The target is a cytochrome c domain-containing protein from Alphaproteobacteria.

Target sequence: MMDKLRSFVVLAAVALGAGAVEAQEFPEGEKIYQKVCRNCHGPKARGVGSFPKLVGFSAEYLADRLKQYRAGETVGPNSALMKPVSVKLSDEEIQDLAGYVANTFP

Starting nanobody, numbered sequentially along the chain: QVQLQESGGGLVQAGGSLRLSCAASGSTFSLTMMGWYRQAPGKQRELVAVINSAFIYYADSVKGRFTISRDNAKNTVYLQMDSLRPEDTAVYYCNALNPDDETKEYWGQGTQVTVSS

Predicted structure:
């Protein structure tokens, strides 16, 4: 079942060529990352010193962490900076941002 | 390479004011975030204020009393500290980031602020 489904999805994506361009696109997440998040996490999300990397995290983990920061939780010396970044984000923007980061910086 | 130099610290009575400056020199054109941290004796360093193109942040303990500002032409960040309290006594450190591909975090050597009661 799963192997056939995965194979058909892969083949369909190859067959649709142009449609594969839109798979896992996160346009609002990309906009938010490039405008805001990049300033501290870097253009490749590798972080620096006191500002953590974001590479290698699942979208679910990143979304949950963003919700925690929006609620005002802190987990480290610089994490208070995540509140002004996150407080205005809707749940949809959080999901798109988390998807963008997880997909772009695996 | 970037160097950060703080100035403006000193001894002041409670209720007084000080203005800290942090001048950045070297390859400064890519600095996108600058900020102030402080460390009191026997305590961990804590974030005080941050300025970048997206937002300004203040720690709750300093809101309404401290103002951060930046002069991009001089590559200098300032911390205006009004209504100073003895608990503001600390070494104040300037911090700056270059977020480009070789992202670097830079720190000054610190300037002492002492607020007497």
């Amino acid at each position: 079942m799963m192997d056939k489904l995965r194979s058909f999805v892969v083949l369909a994506a190859v067959a649709l060529g142009a449609g594969a361009v839109e798979a896992q696109e996160f346009p609002e997440g990309e906009k938010i990352y490039q405008k805001v998040c990049r300033n501290c996490h870097g253009p490749k999300a590798r972080g620096v010193g006191s500002f953590p990397k974001l590479v290698g995290f699942s979208a679910e983990y990143l979304a949950d962490r963003l919700k925690q920061y929006r609620a005002g939780e802190t987990v480290g010396p610089n994490s208070a900076l995540m509140k002004p970044v996150s407080v205005k984000l809707s749940d949809e923007e959080i999901q798109d941002l988390a998807g963008y980061v997880a997909n772009t910086f695996p | 390479q970037v160097q950060l130099q703080e100035s403006g610290g000193g001894l002041v009575q409670a209720g007084g004011s000080l203005r800290l400056s942090c001048a950045a020199s070297g390859s400064t054109f890519s600095l996108t975030m600058m900020g102030w941290y402080r460390q009191a004796p026997g305590k961990q360093r804590e974030l005080v204020a941050v300025i970048n193109s997206a937002f300004i942040y203040y720690a709750d303990s300093v809101k309404g009393r401290f103002t951060i500002s930046r002069d991009n032409a001089k590559n200098t960040v300032y911390l205006q500290m009004d209504s100073l309290r003895p608990e503001d006594t600390a070494v104040y450190y300037c911090n700056a980031l270059n977020p480009d591909d070789e992202t670097k975090e830079y720190w000054g050597q610190g300037t002492q602020v002492t607020v007497s009661s």

All structures and binding changes described here are computational predictions, not experimental observations.

## Round 1: positions 57 and 99

Is the Y57→D + P99→R variant an improvement over the starting nanobody? No, it is predicted to be a large step backward. Originally, Y57 in the binder's CDR2 lies against target A80, L81 and P84, while P99 in CDR3 meets target N39. The variant cannot be placed reliably, so its contacts are unknown. Putting a charge on that nonpolar patch could be costly, as could bringing arginine near target R38.

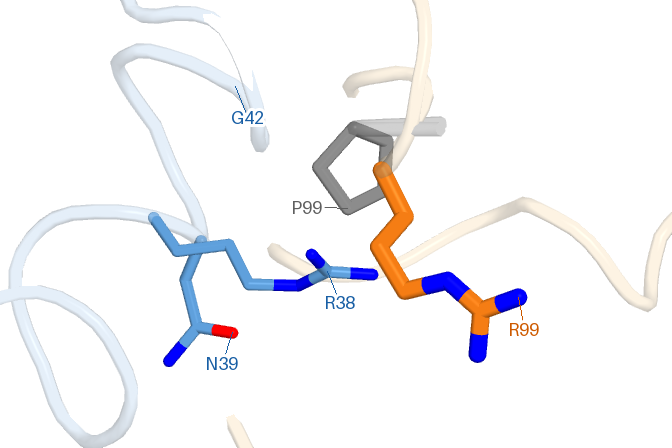
P99→R near target R38, N39 and G42, with the variant laid onto the earlier design's pose (old side chain gray, new one orange, target residues blue). These views use one predicted model apiece and draw its polar contacts as dashes; a bond that most other predictions lack is treated as absent in the text.

## Round 2: positions 55 and 95

In terms of binding, is F55→Y + N95→G an improvement or a regression? A predicted regression. In CDR2, Y55 keeps the phenylalanine's contacts with target P84 and V85 and adds a hydrogen bond to the L81 backbone. Binder position 95 has no lasting contact before or after, but binder M33 loses target C40. Glycine may loosen the base of CDR3, though either substitution could be responsible.

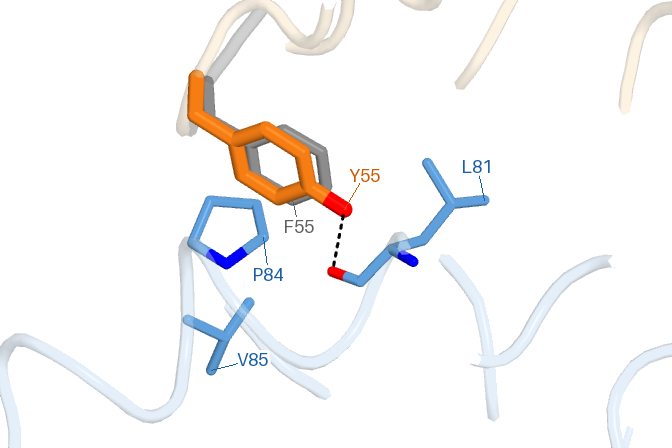
F55→Y beside target L81, P84 and V85.

## Round 3: positions 53 and 103

Suppose someone swaps in S53→P + T103→P. Would that be an upgrade? Yes, a predicted upgrade. In CDR2, P53 settles against target N39, which serine only grazes. In CDR3, P103 keeps the threonine's contact with target V48, while framework Y37 loses its packing against target N78. Proline restricts the backbone and may steady either loop. Both substitutions enter the parent sequence, the best design so far, on which each round builds.

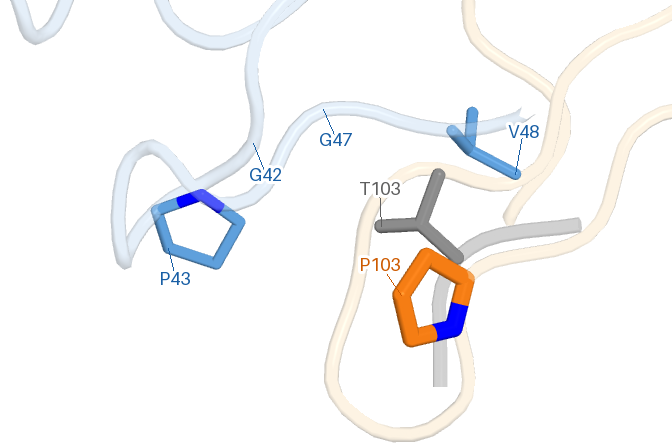
T103→P beside target G42, P43, G47 and V48.

## Round 4: position 53

Should P53→L be considered a downgrade from the parent sequence? Yes, the model predicts a downgrade. The binder's proline rests against target N39, whereas leucine finds no stable partner. A larger hydrophobic side chain seems to offer little beside this polar residue, and the loop gives up proline's rigidity.

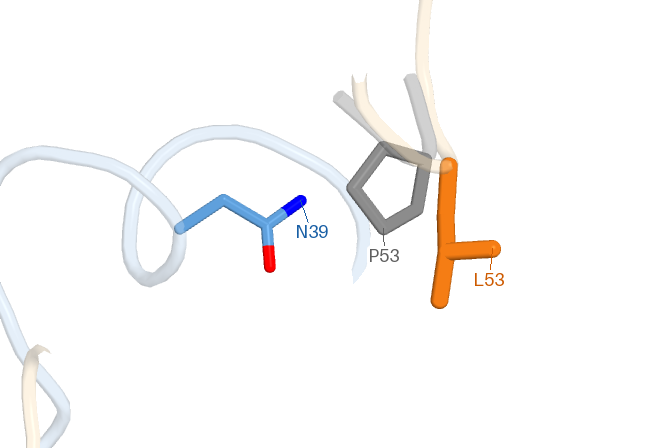
P53→L near target N39.

## Round 5: positions 97 and 104

Does L97→Y + K104→L improve on the parent sequence? No, predicted binding falls sharply. In the parent's CDR3, L97 nestles among target C40, V48 and F51, while K104 only brushes V48. The variant has no dependable modelled position. Tyrosine's bulk and hydroxyl may fit that nonpolar cluster badly, although the second substitution could also contribute.

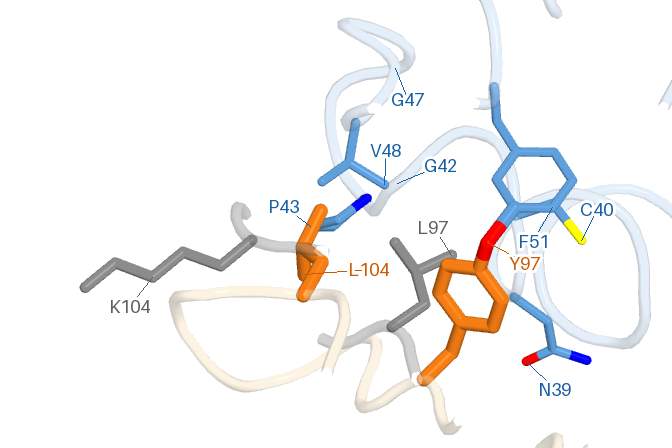
L97→Y + K104→L, with target N39, C40, V48 and F51 among the residues drawn.

## Round 6: positions 52 and 104

Is N52→T + K104→E an improvement or a regression? A computed improvement. In CDR2, N52 skims target N39 and C40, and threonine skims only N39. Binder position 104 stays marginally in touch with target V48. These contacts do not explain the gain. The charge reversal might suit a surface bearing target R38 and K44, but no new salt bridge appears. Both substitutions carry forward.

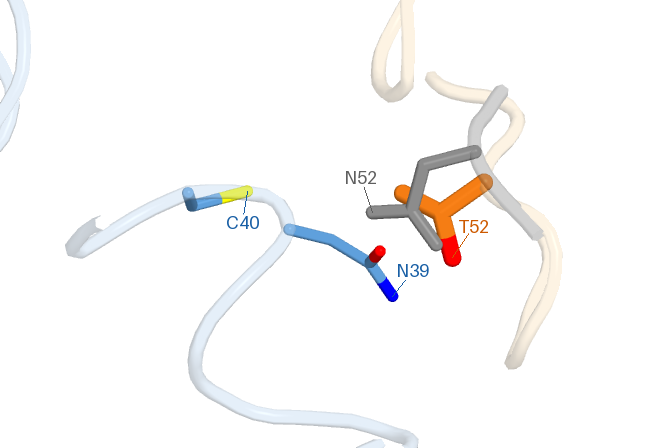
N52→T near target N39 and C40.

## Round 7: position 97

Would swapping in L97→F be an upgrade for binding? No, a predicted downgrade. The binder's phenylalanine retains leucine's contacts with target C40, V48 and F51 and also reaches N39. Since it is just as nonpolar, shape is the likely problem: a flat, rigid ring may fit less comfortably than a branched chain. The tyrosine result in round 5 is consistent with that.

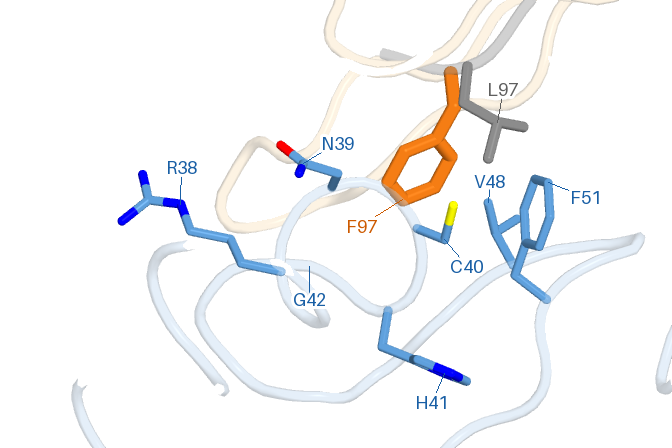
L97→F among target N39, C40, V48 and F51.

## Round 8: positions 54 and 103

Does A54→T + P103→I count as a downgrade? No, it is modelled as essentially a lateral move. Binder position 54 keeps its contact with target V36. I103 reaches beyond V48 to target C40, H41, G42 and G47, and binder E102 gains a salt bridge with target K44. However, binder Y57 loses target P84, and binder E105 loses its hydrogen bonds to target S50. The gains and losses may cancel, and the parent sequence stays.

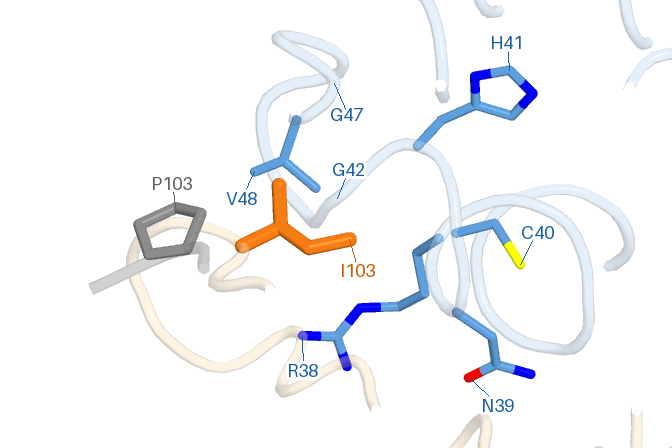
P103→I beside target C40, H41, G42, G47 and V48.

## Round 9: positions 32 and 98

Is T32→L + N98→Y an improvement over the parent sequence? No, it is a major setback in the prediction. In CDR1, T32 touches target N39 and hydrogen bonds to its backbone. Leucine preserves the touch but has no hydroxyl, and the bond disappears. In CDR3, Y98 loses the asparagine's faint contact with target V48. The missing bond is a plausible cause, though neither substitution is tested alone.

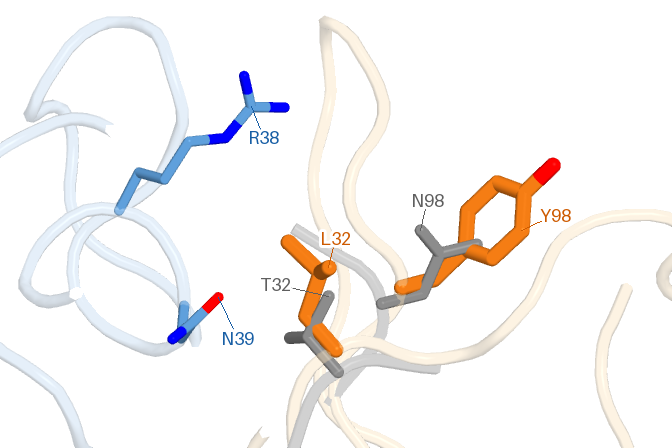
T32→L + N98→Y near target R38 and N39.

## Round 10: position 99

For binding, is P99→F an improvement or a regression? A predicted improvement. In the parent's CDR3, proline only skirts target R38, N39, G42, P43 and V48. Phenylalanine sits firmly against C40, H41, G42, P43 and V48, and binder T52 now closes onto target N39. A broad ring probably suits this stretch, where glycine leaves the backbone accessible and proline and valine offer nonpolar surface. F99 joins the parent sequence.

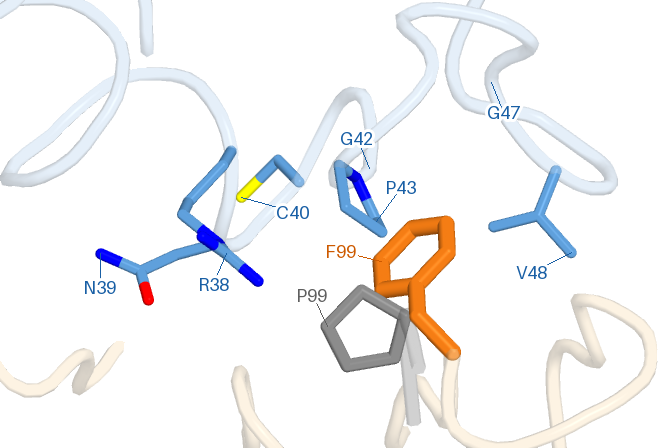
P99→F beside target C40, G42, P43 and V48.

## Round 11: positions 57 and 99

Suppose Y57→I + F99→I goes in. Is that an upgrade? No, a steep predicted downgrade. Binder I57 keeps target L81 and P84 but loses A80, which framework L47 picks up. Binder I99 meets only target N39 and P43, giving up most of the ring's footprint. Elsewhere, binder T32 and P53 lose their packing with target N39, and Y37 loses its hydrogen bond to target N78. Isoleucine seems a poor stand-in for a ring at one or both sites.

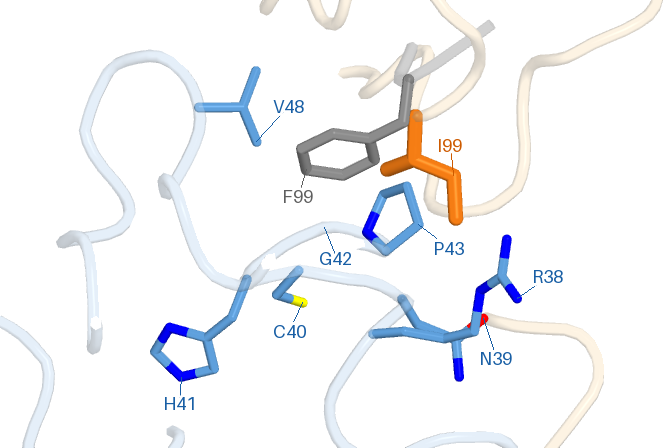
F99→I, with target N39, C40, H41, G42, P43 and V48 among the residues drawn.

## Round 12: positions 57 and 103

Should Y57→I + P103→F be considered a downgrade? Yes, a large one by prediction. Binder I57 again cedes target A80 to L47. F103 adds target C40, G42 and G47 to its V48 contact, and binder F99 reaches target R38. Meanwhile, binder T32 and P53 no longer press against target N39, and A54 leaves target V36. Two poor results sharing Y57→I cast suspicion on it, without clearing the substitutions that accompany it.

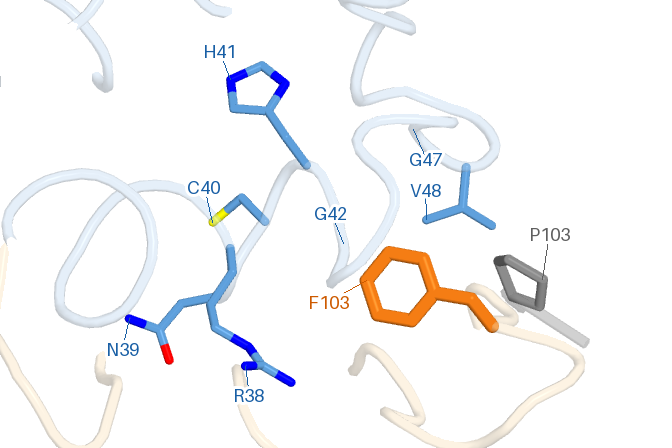
P103→F beside target C40, G42, G47 and V48.

## Round 13: positions 55 and 104

Is F55→G + E104→L an improvement for binding? No, it is computed to be much weaker. Binder F55 covers target V36, P84 and V85, while glycine holds none of them. Binder Y57 gains V85 and loses A80 to L47, and P53 loses target N39. At position 104, leucine grazes target V48 just as glutamate does. Emptying a hydrophobic site is a likely cost, but the lost charge may matter too.

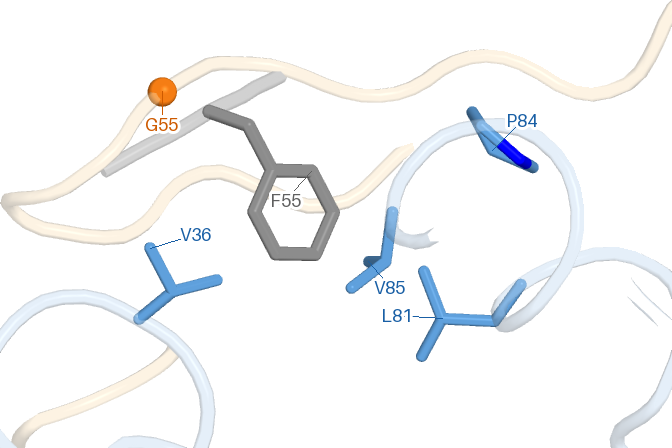
F55→G near target V36, L81, P84 and V85.

## Round 14: positions 54 and 95

Does A54→F + N95→W bring an improvement or a regression? A severe predicted regression. In the parent sequence, A54 sits against target V36 and N95 lightly touches target F51. The model finds no convincing arrangement for the variant. Either large ring might crowd the interface, which would fit with the much smaller threonine being tolerated at position 54 in round 8.

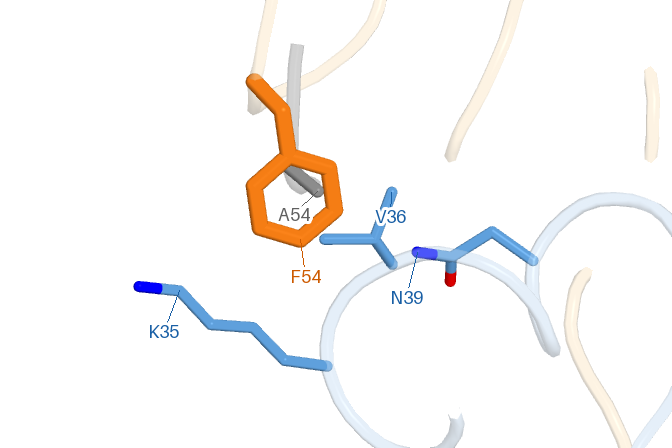
A54→F near target K35, V36 and N39.

## Round 15: position 97

Would L97→K be an upgrade? No, the prediction is a heavy downgrade. The binder's leucine lies among target C40, V48 and F51, and with lysine the complex cannot be modelled with confidence. Burying a charge among nonpolar neighbors is probably expensive. Together with the aromatic variants, this suggests that the site is selective for both shape and hydrophobicity.

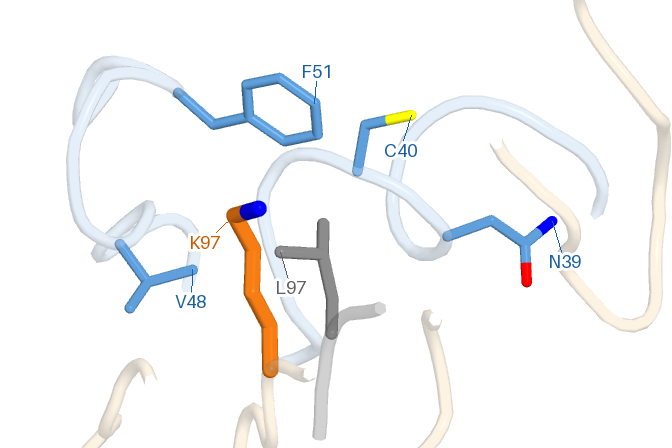
L97→K near target N39, C40, V48 and F51.

## Round 16: position 57

Is Y57→W a downgrade from the parent sequence? Yes, a computed downgrade. The binder's tryptophan keeps target L81 and P84 but loses A80, as isoleucine does. Aromatic character alone therefore seems insufficient, and tyrosine's particular shape may be what lets it span this helical patch.

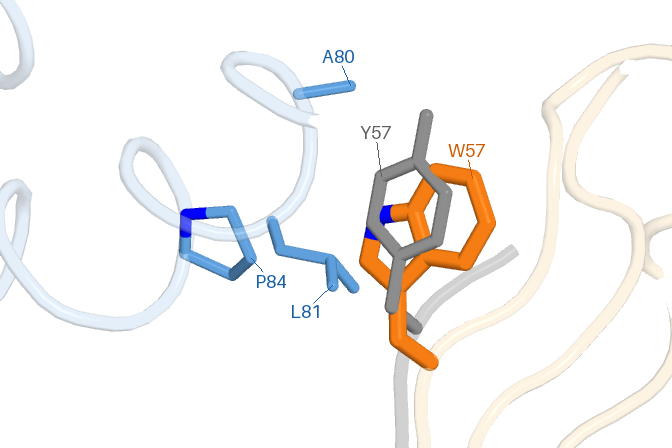
Y57→W beside target A80, L81 and P84.

## Round 17: position 55

Is F55→L an improvement over the parent sequence? No, it is predicted to be on par. The binder's phenylalanine contacts target V36, P84 and V85, whereas leucine only just reaches V85. The contacts do not explain why this costs so little, but the ring appears dispensable when a sizeable nonpolar side chain remains. The parent sequence keeps F55.

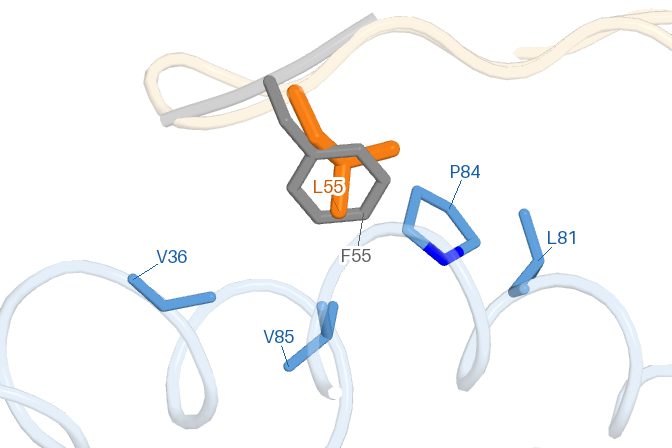
F55→L near target V36, L81, P84 and V85.

## What the target wants

The best design carries N52→T + S53→P + P99→F + T103→P + K104→E. It is predicted to bind far better than the starting nanobody, with a confidently modelled interface.

Final sequence: QVQLQESGGGLVQAGGSLRLSCAASGSTFSLTMMGWYRQAPGKQRELVAVITPAFIYYADSVKGRFTISRDNAKNTVYLQMDSLRPEDTAVYYCNALNFDDEPEEYWGQGTQVTVSS

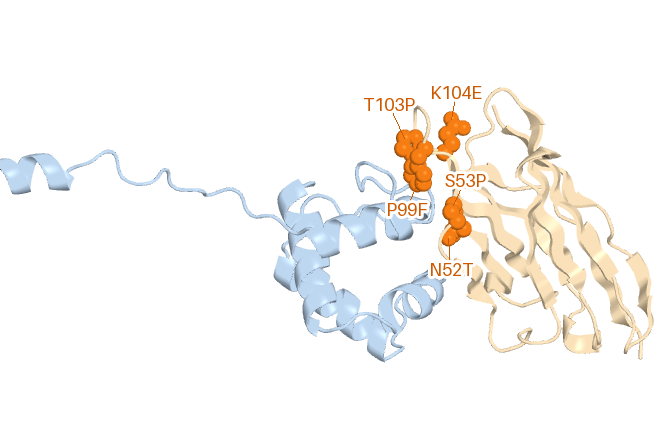
The whole final complex, with the target pale blue, the binder pale orange and the side chains that differ from the start as orange spheres.

The predictions favor nonpolar side chains of well-matched shape. In CDR3, they favor leucine at 97 against target C40, V48 and F51, with binder M33 alongside. They also favor phenylalanine at 99 across target C40 to P43 and V48, the only gain traced to a single substitution. On the target's helical patch from A80 to V85, they prefer tyrosine at binder position 57 and accept phenylalanine or leucine at 55, while framework L47 and CDR2 V50 meet target L81.

Around target N39 and V36, the favored binder residues are compact: T32, T52, P53 and alanine or threonine at 54. The best design also keeps hydrogen bonds from binder T32 to the target N39 backbone, Y37 to target N78, and E105 to target S50. P103 and E104 are worth retaining, although each arrives in a pair and its own contribution is unknown.

The predictions argue most directly against a ring or a positive charge at binder position 97, leucine at 53 and tryptophan at 57. Paired substitutions also suggest caution with aspartate or isoleucine at 57, glycine at 55, large rings at 54 or 95, and removal of the T32 hydroxyl. Added contacts do not by themselves improve predicted binding, so judge each side chain by its fit and by what the rest of the interface gives up.